The starting design was a 121-residue nanobody directed at a Bacteroidota arsenate reductase, whose sequence here may represent a single domain.

Target sequence: MTITVWHLSTCSTCSRILKELGLSDSNATLKDIKTDPVTKEELESMKANVGSYKALINGRSMQFRTMDKKARDLGEDEAKELLLSHYAFLKRPVIKIDDTYFVGNSKKIVAAAKSKLNHD

Starting binder sequence: EVQLVESGGGLVQPGGSLTLSCAASGSTSEIIIMAWYRQAPGKKRELVAGINRGGRKSYMDSVKGRFTISRDNAKNSVYLQMNSLRAEDTAVYYCTAITYDDERGIFDLYWGQGTLVTVSS

Folding the sequences together gives this model.
């Protein structure tokens, strides 16, 4: 079982999730996305699993206040360029367990990751 | 907050060139991306070119090889060199800036007033 986690070390939600899943003191590879930014190759692998670059965008933190455009109006090329340009655009944590990705901090996603960790 | 002022638009013949300029003022240290968008009559706005703080550039496919984005950090300015202009490049061009407030974890997107580029015989 190969585990890689993209997280932000200053994010308390990321830390809580990692502790809940038992990944804080494990053989998992932990990457802080601020100091070790996601590469183009890594982002392409995430997109292939999730199905869209827009689905990887941290939309909760996006405030397009000066225009009517919201995060949901981004094109795929725009979302890709944002994700490559600054670490803060990526939803976190991103947990890869073998070839399966779990993206974000929702209870459903965290429960799915926990189920994966506890099965073959 | 950030204010953006564009200049350099105008009327040009097909095959001609223009340089658009955008000067940023205000909380410019929070800017992580500057970009040019354009909007032709009856069409949605589209991202033309962008540049991040580290100098990474991106372009829409139809302008690659013809347009060059550049940045002068000392002047907090971004430029769009537009060469080999075509009629379909006619649009209002908007300078944009994205800021990130690390303490609040919030992005803001700012737009300039726009500058008209007309490519016509």

All structures and binding effects described here are model predictions, not experimental observations.

The nanobody used all three of its complementarity-determining region (CDR) loops on a largely helical surface. Its Ile32 and Ile33 in CDR1, with Ile98 and Phe107 in CDR3, gathered around target Phe89. CDR2 lay against target Glu81, Leu84 and Ser85, while CDR3 ran alongside target Ser61 to Arg65 and reached across to target Lys34.

Each candidate carried one edit to the best binder so far, called the incumbent.

## Candidate 1

Changing tyrosine 110 to glutamine in CDR3 gave a poorer predicted binder than the starting design. The tyrosine had no consistent contact with the target, yet the variant could not be placed reliably. Direct contacts did not explain the loss.

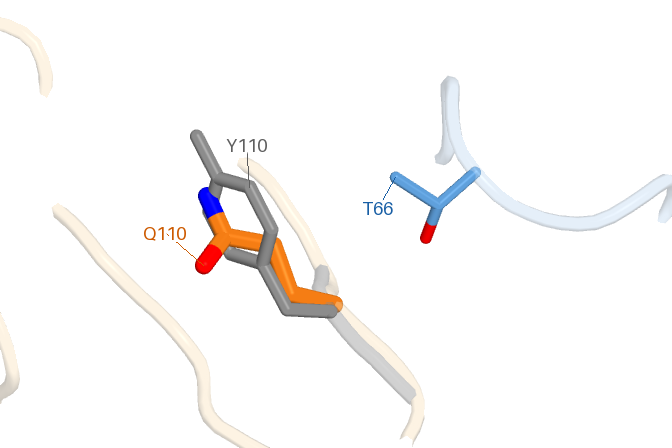
Tyrosine 110 (gray) to glutamine (orange), overlaid on the incumbent's pose, with target Thr66 in blue. In every panel, a dashed line is a polar contact in that particular model; some don't hold up in repeat predictions, and the text doesn't count them.

## Candidate 2

The edit of phenylalanine 107 to glutamine, also in CDR3, was a predicted loss. The phenylalanine had rested against target Ser61, Met62, Ala88 and Phe89, with backbone hydrogen bonds to Ser61 and Gln63. The variant's position was uncertain, possibly because a polar amide suited this mostly nonpolar patch poorly.

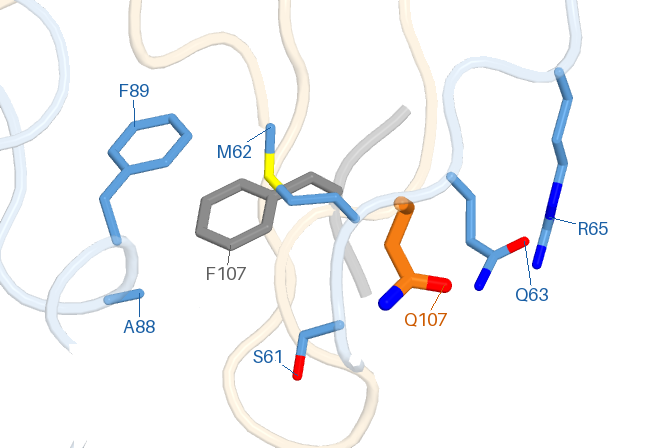
Phenylalanine 107 to glutamine, overlaid on the incumbent's pose, near target Ser61, Met62, Ala88 and Phe89.

## Candidate 3

With arginine 56 changed to histidine in CDR2, the design scored below the incumbent. Arginine had formed a salt bridge with target Glu81 and leaned on Leu84. No dependable binding arrangement emerged for histidine, which, being shorter and mostly neutral, probably could not replace that charge pair.

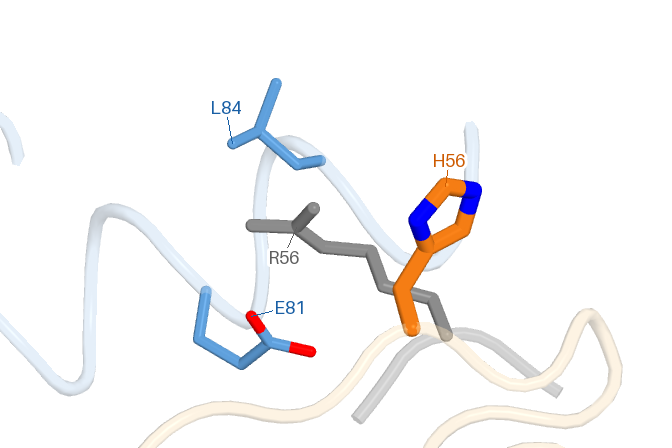
Arginine 56 to histidine, with target Glu81 and Leu84.

## Candidate 4

Editing arginine 56 to glycine produced a design expected to be a weaker binder. Glycine offered no side chain to target Glu81 or Leu84, a likely reason for the loss, although the modelled complex was too uncertain to inspect.

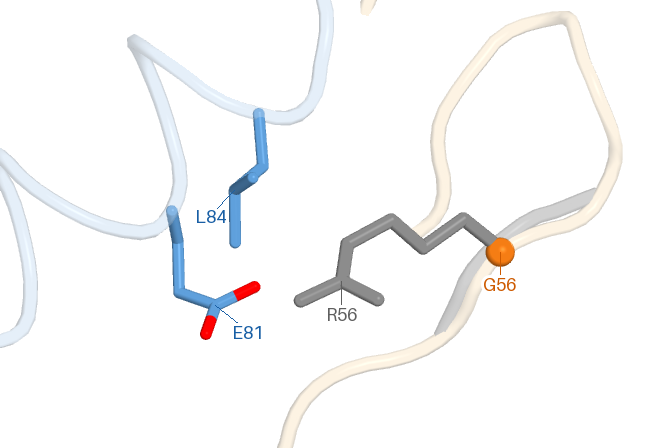
Arginine 56 to glycine, overlaid on the incumbent's pose, near target Glu81 and Leu84.

## Candidate 5

Changing tyrosine 110 to histidine brought a predicted loss. The docking became uncertain even though the side chain remained aromatic and no steady contact had been removed. Tyrosine may have supported the shape of CDR3, but the contacts could not establish this.

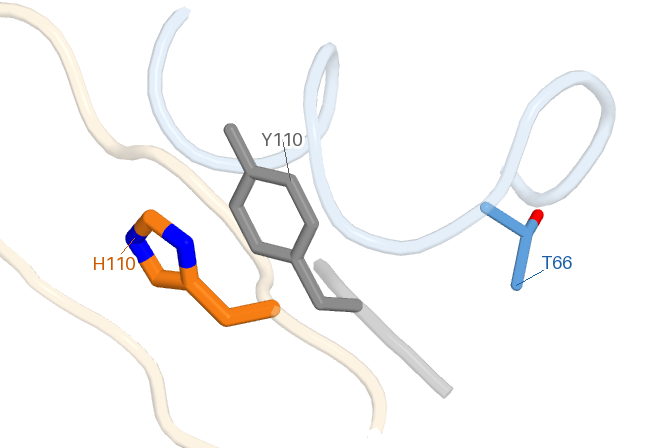
Tyrosine 110 to histidine, near target Thr66.

## Candidate 6

The edit of phenylalanine 107 to isoleucine gave a large predicted gain and was carried forward. Isoleucine retained the packing against target Met62, Ala88 and Phe89 and the backbone bond to Ser61, although binder positions 106 and 107 both lost contact with target Gln63. Binder Tyr100 gained contact with target Tyr87 and a hydrogen bond to Arg92. A smaller, branched hydrophobic residue may have let the loop settle more favorably.

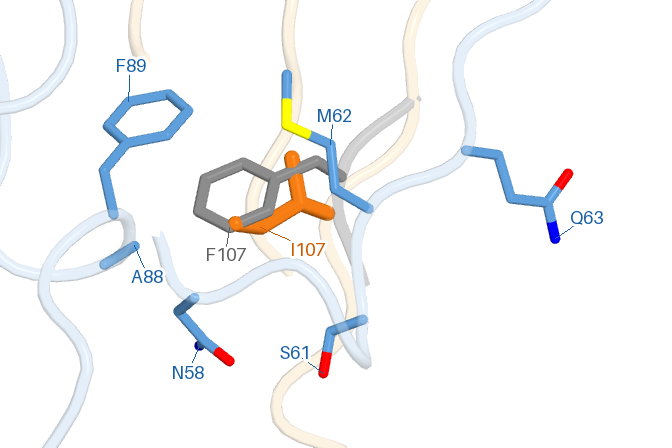
Phenylalanine 107 to isoleucine, among target Ser61, Met62, Gln63, Ala88 and Phe89.

## Candidate 7

Changing asparagine 52 to glycine in CDR2 made a poorer predicted binder than the Ile107 incumbent. Asparagine had hydrogen-bonded to the backbone of target Ser85, whereas glycine made no lasting contact. The missing bond, perhaps with added loop flexibility, was a plausible cause.

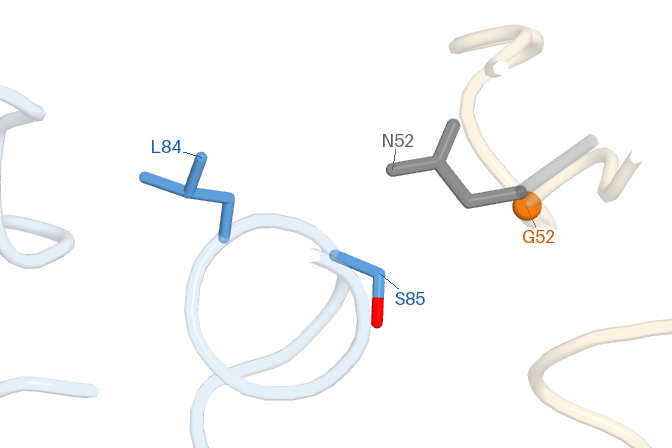
Asparagine 52 to glycine, beside target Leu84 and Ser85.

## Candidate 8

After isoleucine 98 was changed to leucine in CDR3, the design scored far below the incumbent. Isoleucine had pressed against target Phe89, and the variant had no reliable placement. The two residues have the same size but branch at different carbons, suggesting that shape mattered here beyond hydrophobicity.

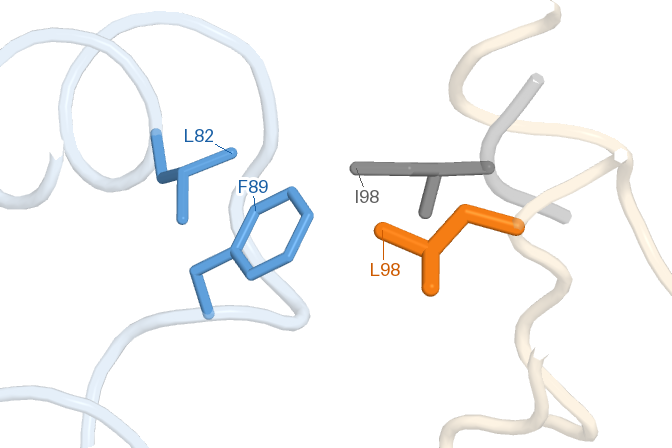
Isoleucine 98 to leucine, with target Leu82 and Phe89.

## Candidate 9

Editing isoleucine 107 to leucine resulted in a predicted loss. Leucine met the same target residues, Met62, Ala88 and Phe89, and kept the Ser61 backbone bond. It even restored the backbone bond to target Gln63, which binder Ile106 touched again. These contacts left the loss unexplained.

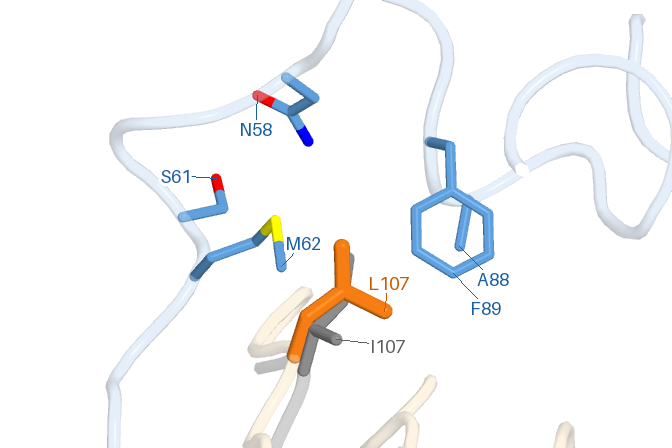
Isoleucine 107 to leucine, among target Ser61, Met62, Ala88 and Phe89.

## Candidate 10

The candidate changing arginine 56 to lysine was expected to be a weaker binder. Despite its positive charge, lysine lost the salt bridge to target Glu81 and only grazed Leu84. Binder Ser58 also lost contact with target Glu81. Arginine's longer reach and broad guanidinium group apparently mattered as well as its charge.

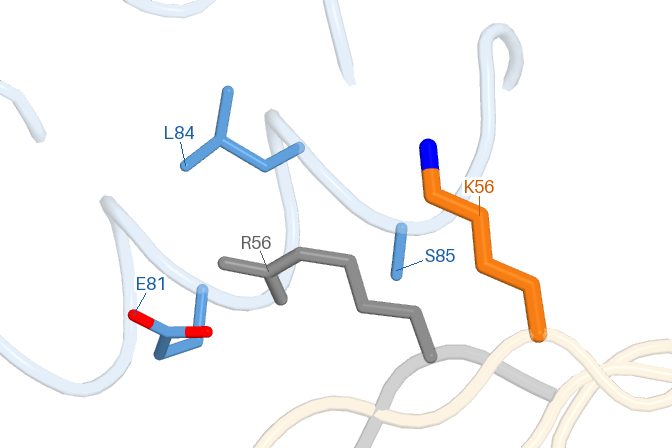
Arginine 56 to lysine, with target Glu81, Leu84 and Ser85.

## Candidate 11

Changing isoleucine 32 to serine in CDR1 caused a large predicted loss. Isoleucine had lain against target His86 and Phe89, and without it the nanobody's placement was doubtful. A small polar side chain probably could not cover those rings.

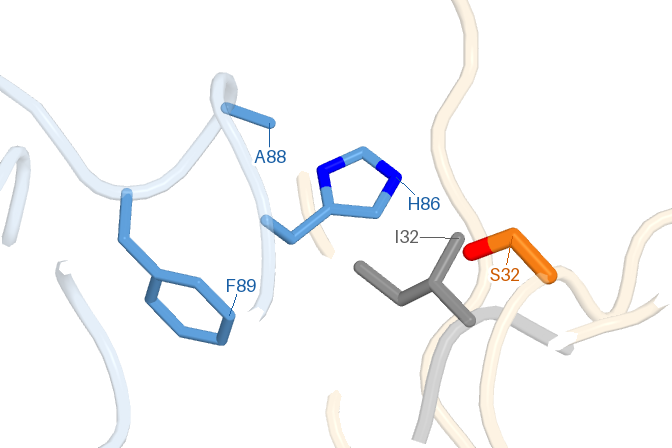
Isoleucine 32 to serine, near target His86, Ala88 and Phe89.

## Candidate 12

The edit of glycine 105 to aspartate in CDR3 gave a better predicted binder, which became the incumbent. Aspartate preserved the backbone hydrogen bond to target Ser61, added a side-chain bond to it, and formed a salt bridge with target Arg92. Binder Ile107 also gained packing against target Ser61, and the backbone of binder Leu109 bonded to target Thr66. The carboxylate seemed to exploit polar partners that glycine could not reach.

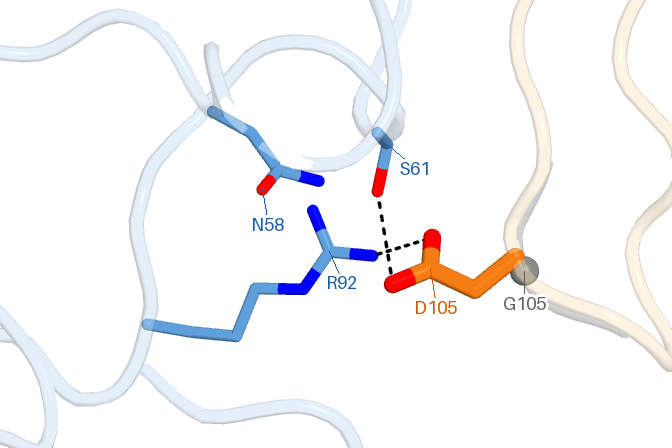
Glycine 105 to aspartate, with target Asn58, Ser61 and Arg92.

## Candidate 13

With Asp105 now in the binder, the edit of isoleucine 107 to leucine scored below the incumbent. Binder positions 107 and 109 gained backbone bonds to target Gln63, but 107 no longer packed against target Ser61 and 109 lost its bond to target Thr66. This exchange offered no clear cause, though isoleucine had now been preferred in both backgrounds.

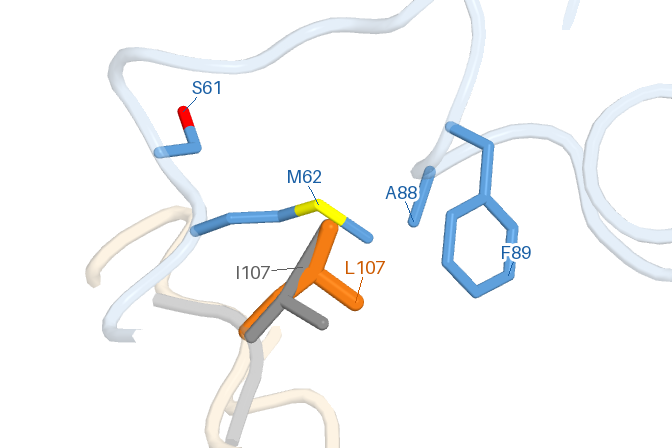
Isoleucine 107 to leucine, beside target Ser61, Met62, Ala88 and Phe89.

## Candidate 14

Changing leucine 109 to phenylalanine in CDR3 yielded a predicted gain, and the edit was kept. Leucine had touched target Met67 and bonded through its backbone to Thr66. Phenylalanine instead nestled against target Met62, Phe64 and Phe89 and paired with the backbone of Gln63. Its ring plausibly suited this aromatic, nonpolar cluster. Elsewhere, binder Arg56 gained a hydrogen bond to target Ser85, while binder Ile32 lost contact with target Phe89.

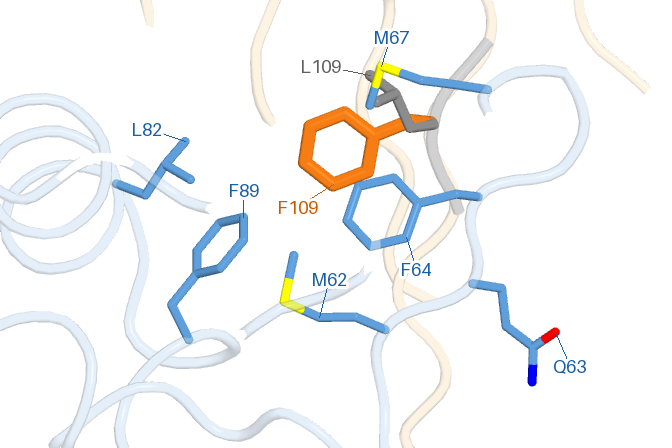
Leucine 109 to phenylalanine, among target Met62, Gln63, Phe64, Met67 and Phe89.

## Candidate 15

With aspartate 102 changed to glutamate in CDR3, the design scored above the incumbent and replaced it. Glutamate maintained the salt bridge with target Lys34 and added hydrogen bonds to Thr10 and Tyr87, probably because its extra methylene extended the carboxylate's reach. Binder Ile32 regained target Phe89. In the binder framework, Gln39 and Lys44 met target Asp68, while Tyr37 stopped packing against target Glu78.

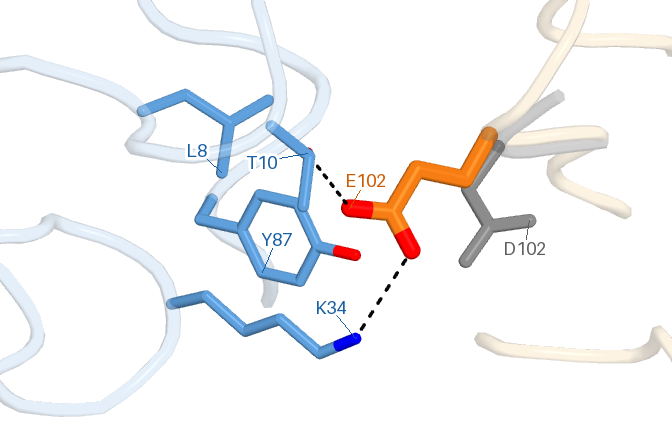
Aspartate 102 to glutamate, with target Thr10, Lys34 and Tyr87.

## Candidate 16

Editing arginine 56 to lysine in this incumbent gave a poorer predicted binder. A hydrogen bond to the backbone of target Leu84 replaced the Glu81 salt bridge, Leu84 packing and Ser85 bond. Binder Tyr37 and Phe109 picked up packing on target Glu78 and Phe89, respectively, but the contacts just gained by binder Ile32, Gln39 and Lys44 disappeared. Losing the salt bridge was again a likely cause.

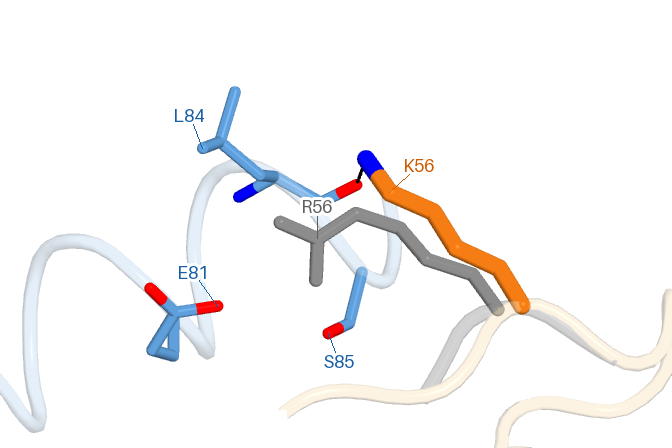
Arginine 56 to lysine, beside target Glu81, Leu84 and Ser85.

## The resulting design

Candidate 15 was the best overall, a far better predicted binder than the start, with a confidently modelled interface. It carried four CDR3 edits: aspartate 102 to glutamate, glycine 105 to aspartate, phenylalanine 107 to isoleucine and leucine 109 to phenylalanine.

Final binder sequence: EVQLVESGGGLVQPGGSLTLSCAASGSTSEIIIMAWYRQAPGKKRELVAGINRGGRKSYMDSVKGRFTISRDNAKNSVYLQMNSLRAEDTAVYYCTAITYDEERDIIDFYWGQGTLVTVSS

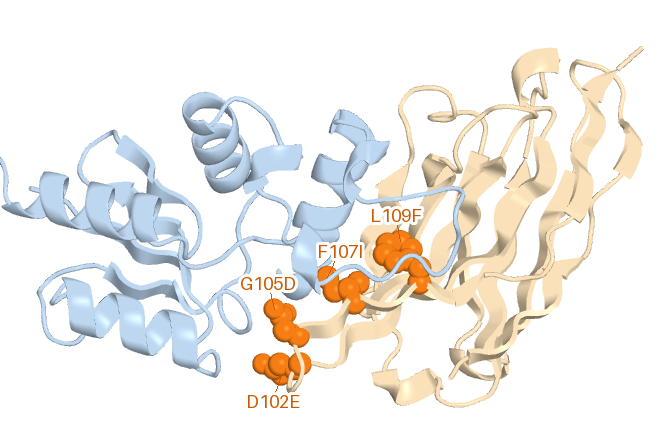
The final complex, with the target pale blue, the binder pale orange and the side chains that differ from the start as orange spheres.

The predictions favored a closely fitted hydrophobic center around target Phe89, Met62 and Phe64, with isoleucine at binder positions 32, 98 and 107 and phenylalanine at 109. Around that center, they favored polar binder residues of suitable charge and reach: Glu102 for target Lys34, Thr10 and Tyr87; Asp105 for target Ser61 and Arg92; Arg56 for target Glu81; and Asn52 for the backbone of target Ser85.

The predictions argued against the polar replacements tried at binder positions 32 and 107, glycine at 52 or 56, histidine at 56, and glutamine or histidine in place of Tyr110, which in the final design lay against target Arg65. Even conservative edits, leucine at 98 or 107 and lysine at 56, were predicted losses, suggesting that this target needs side chains matched in shape as well as chemistry.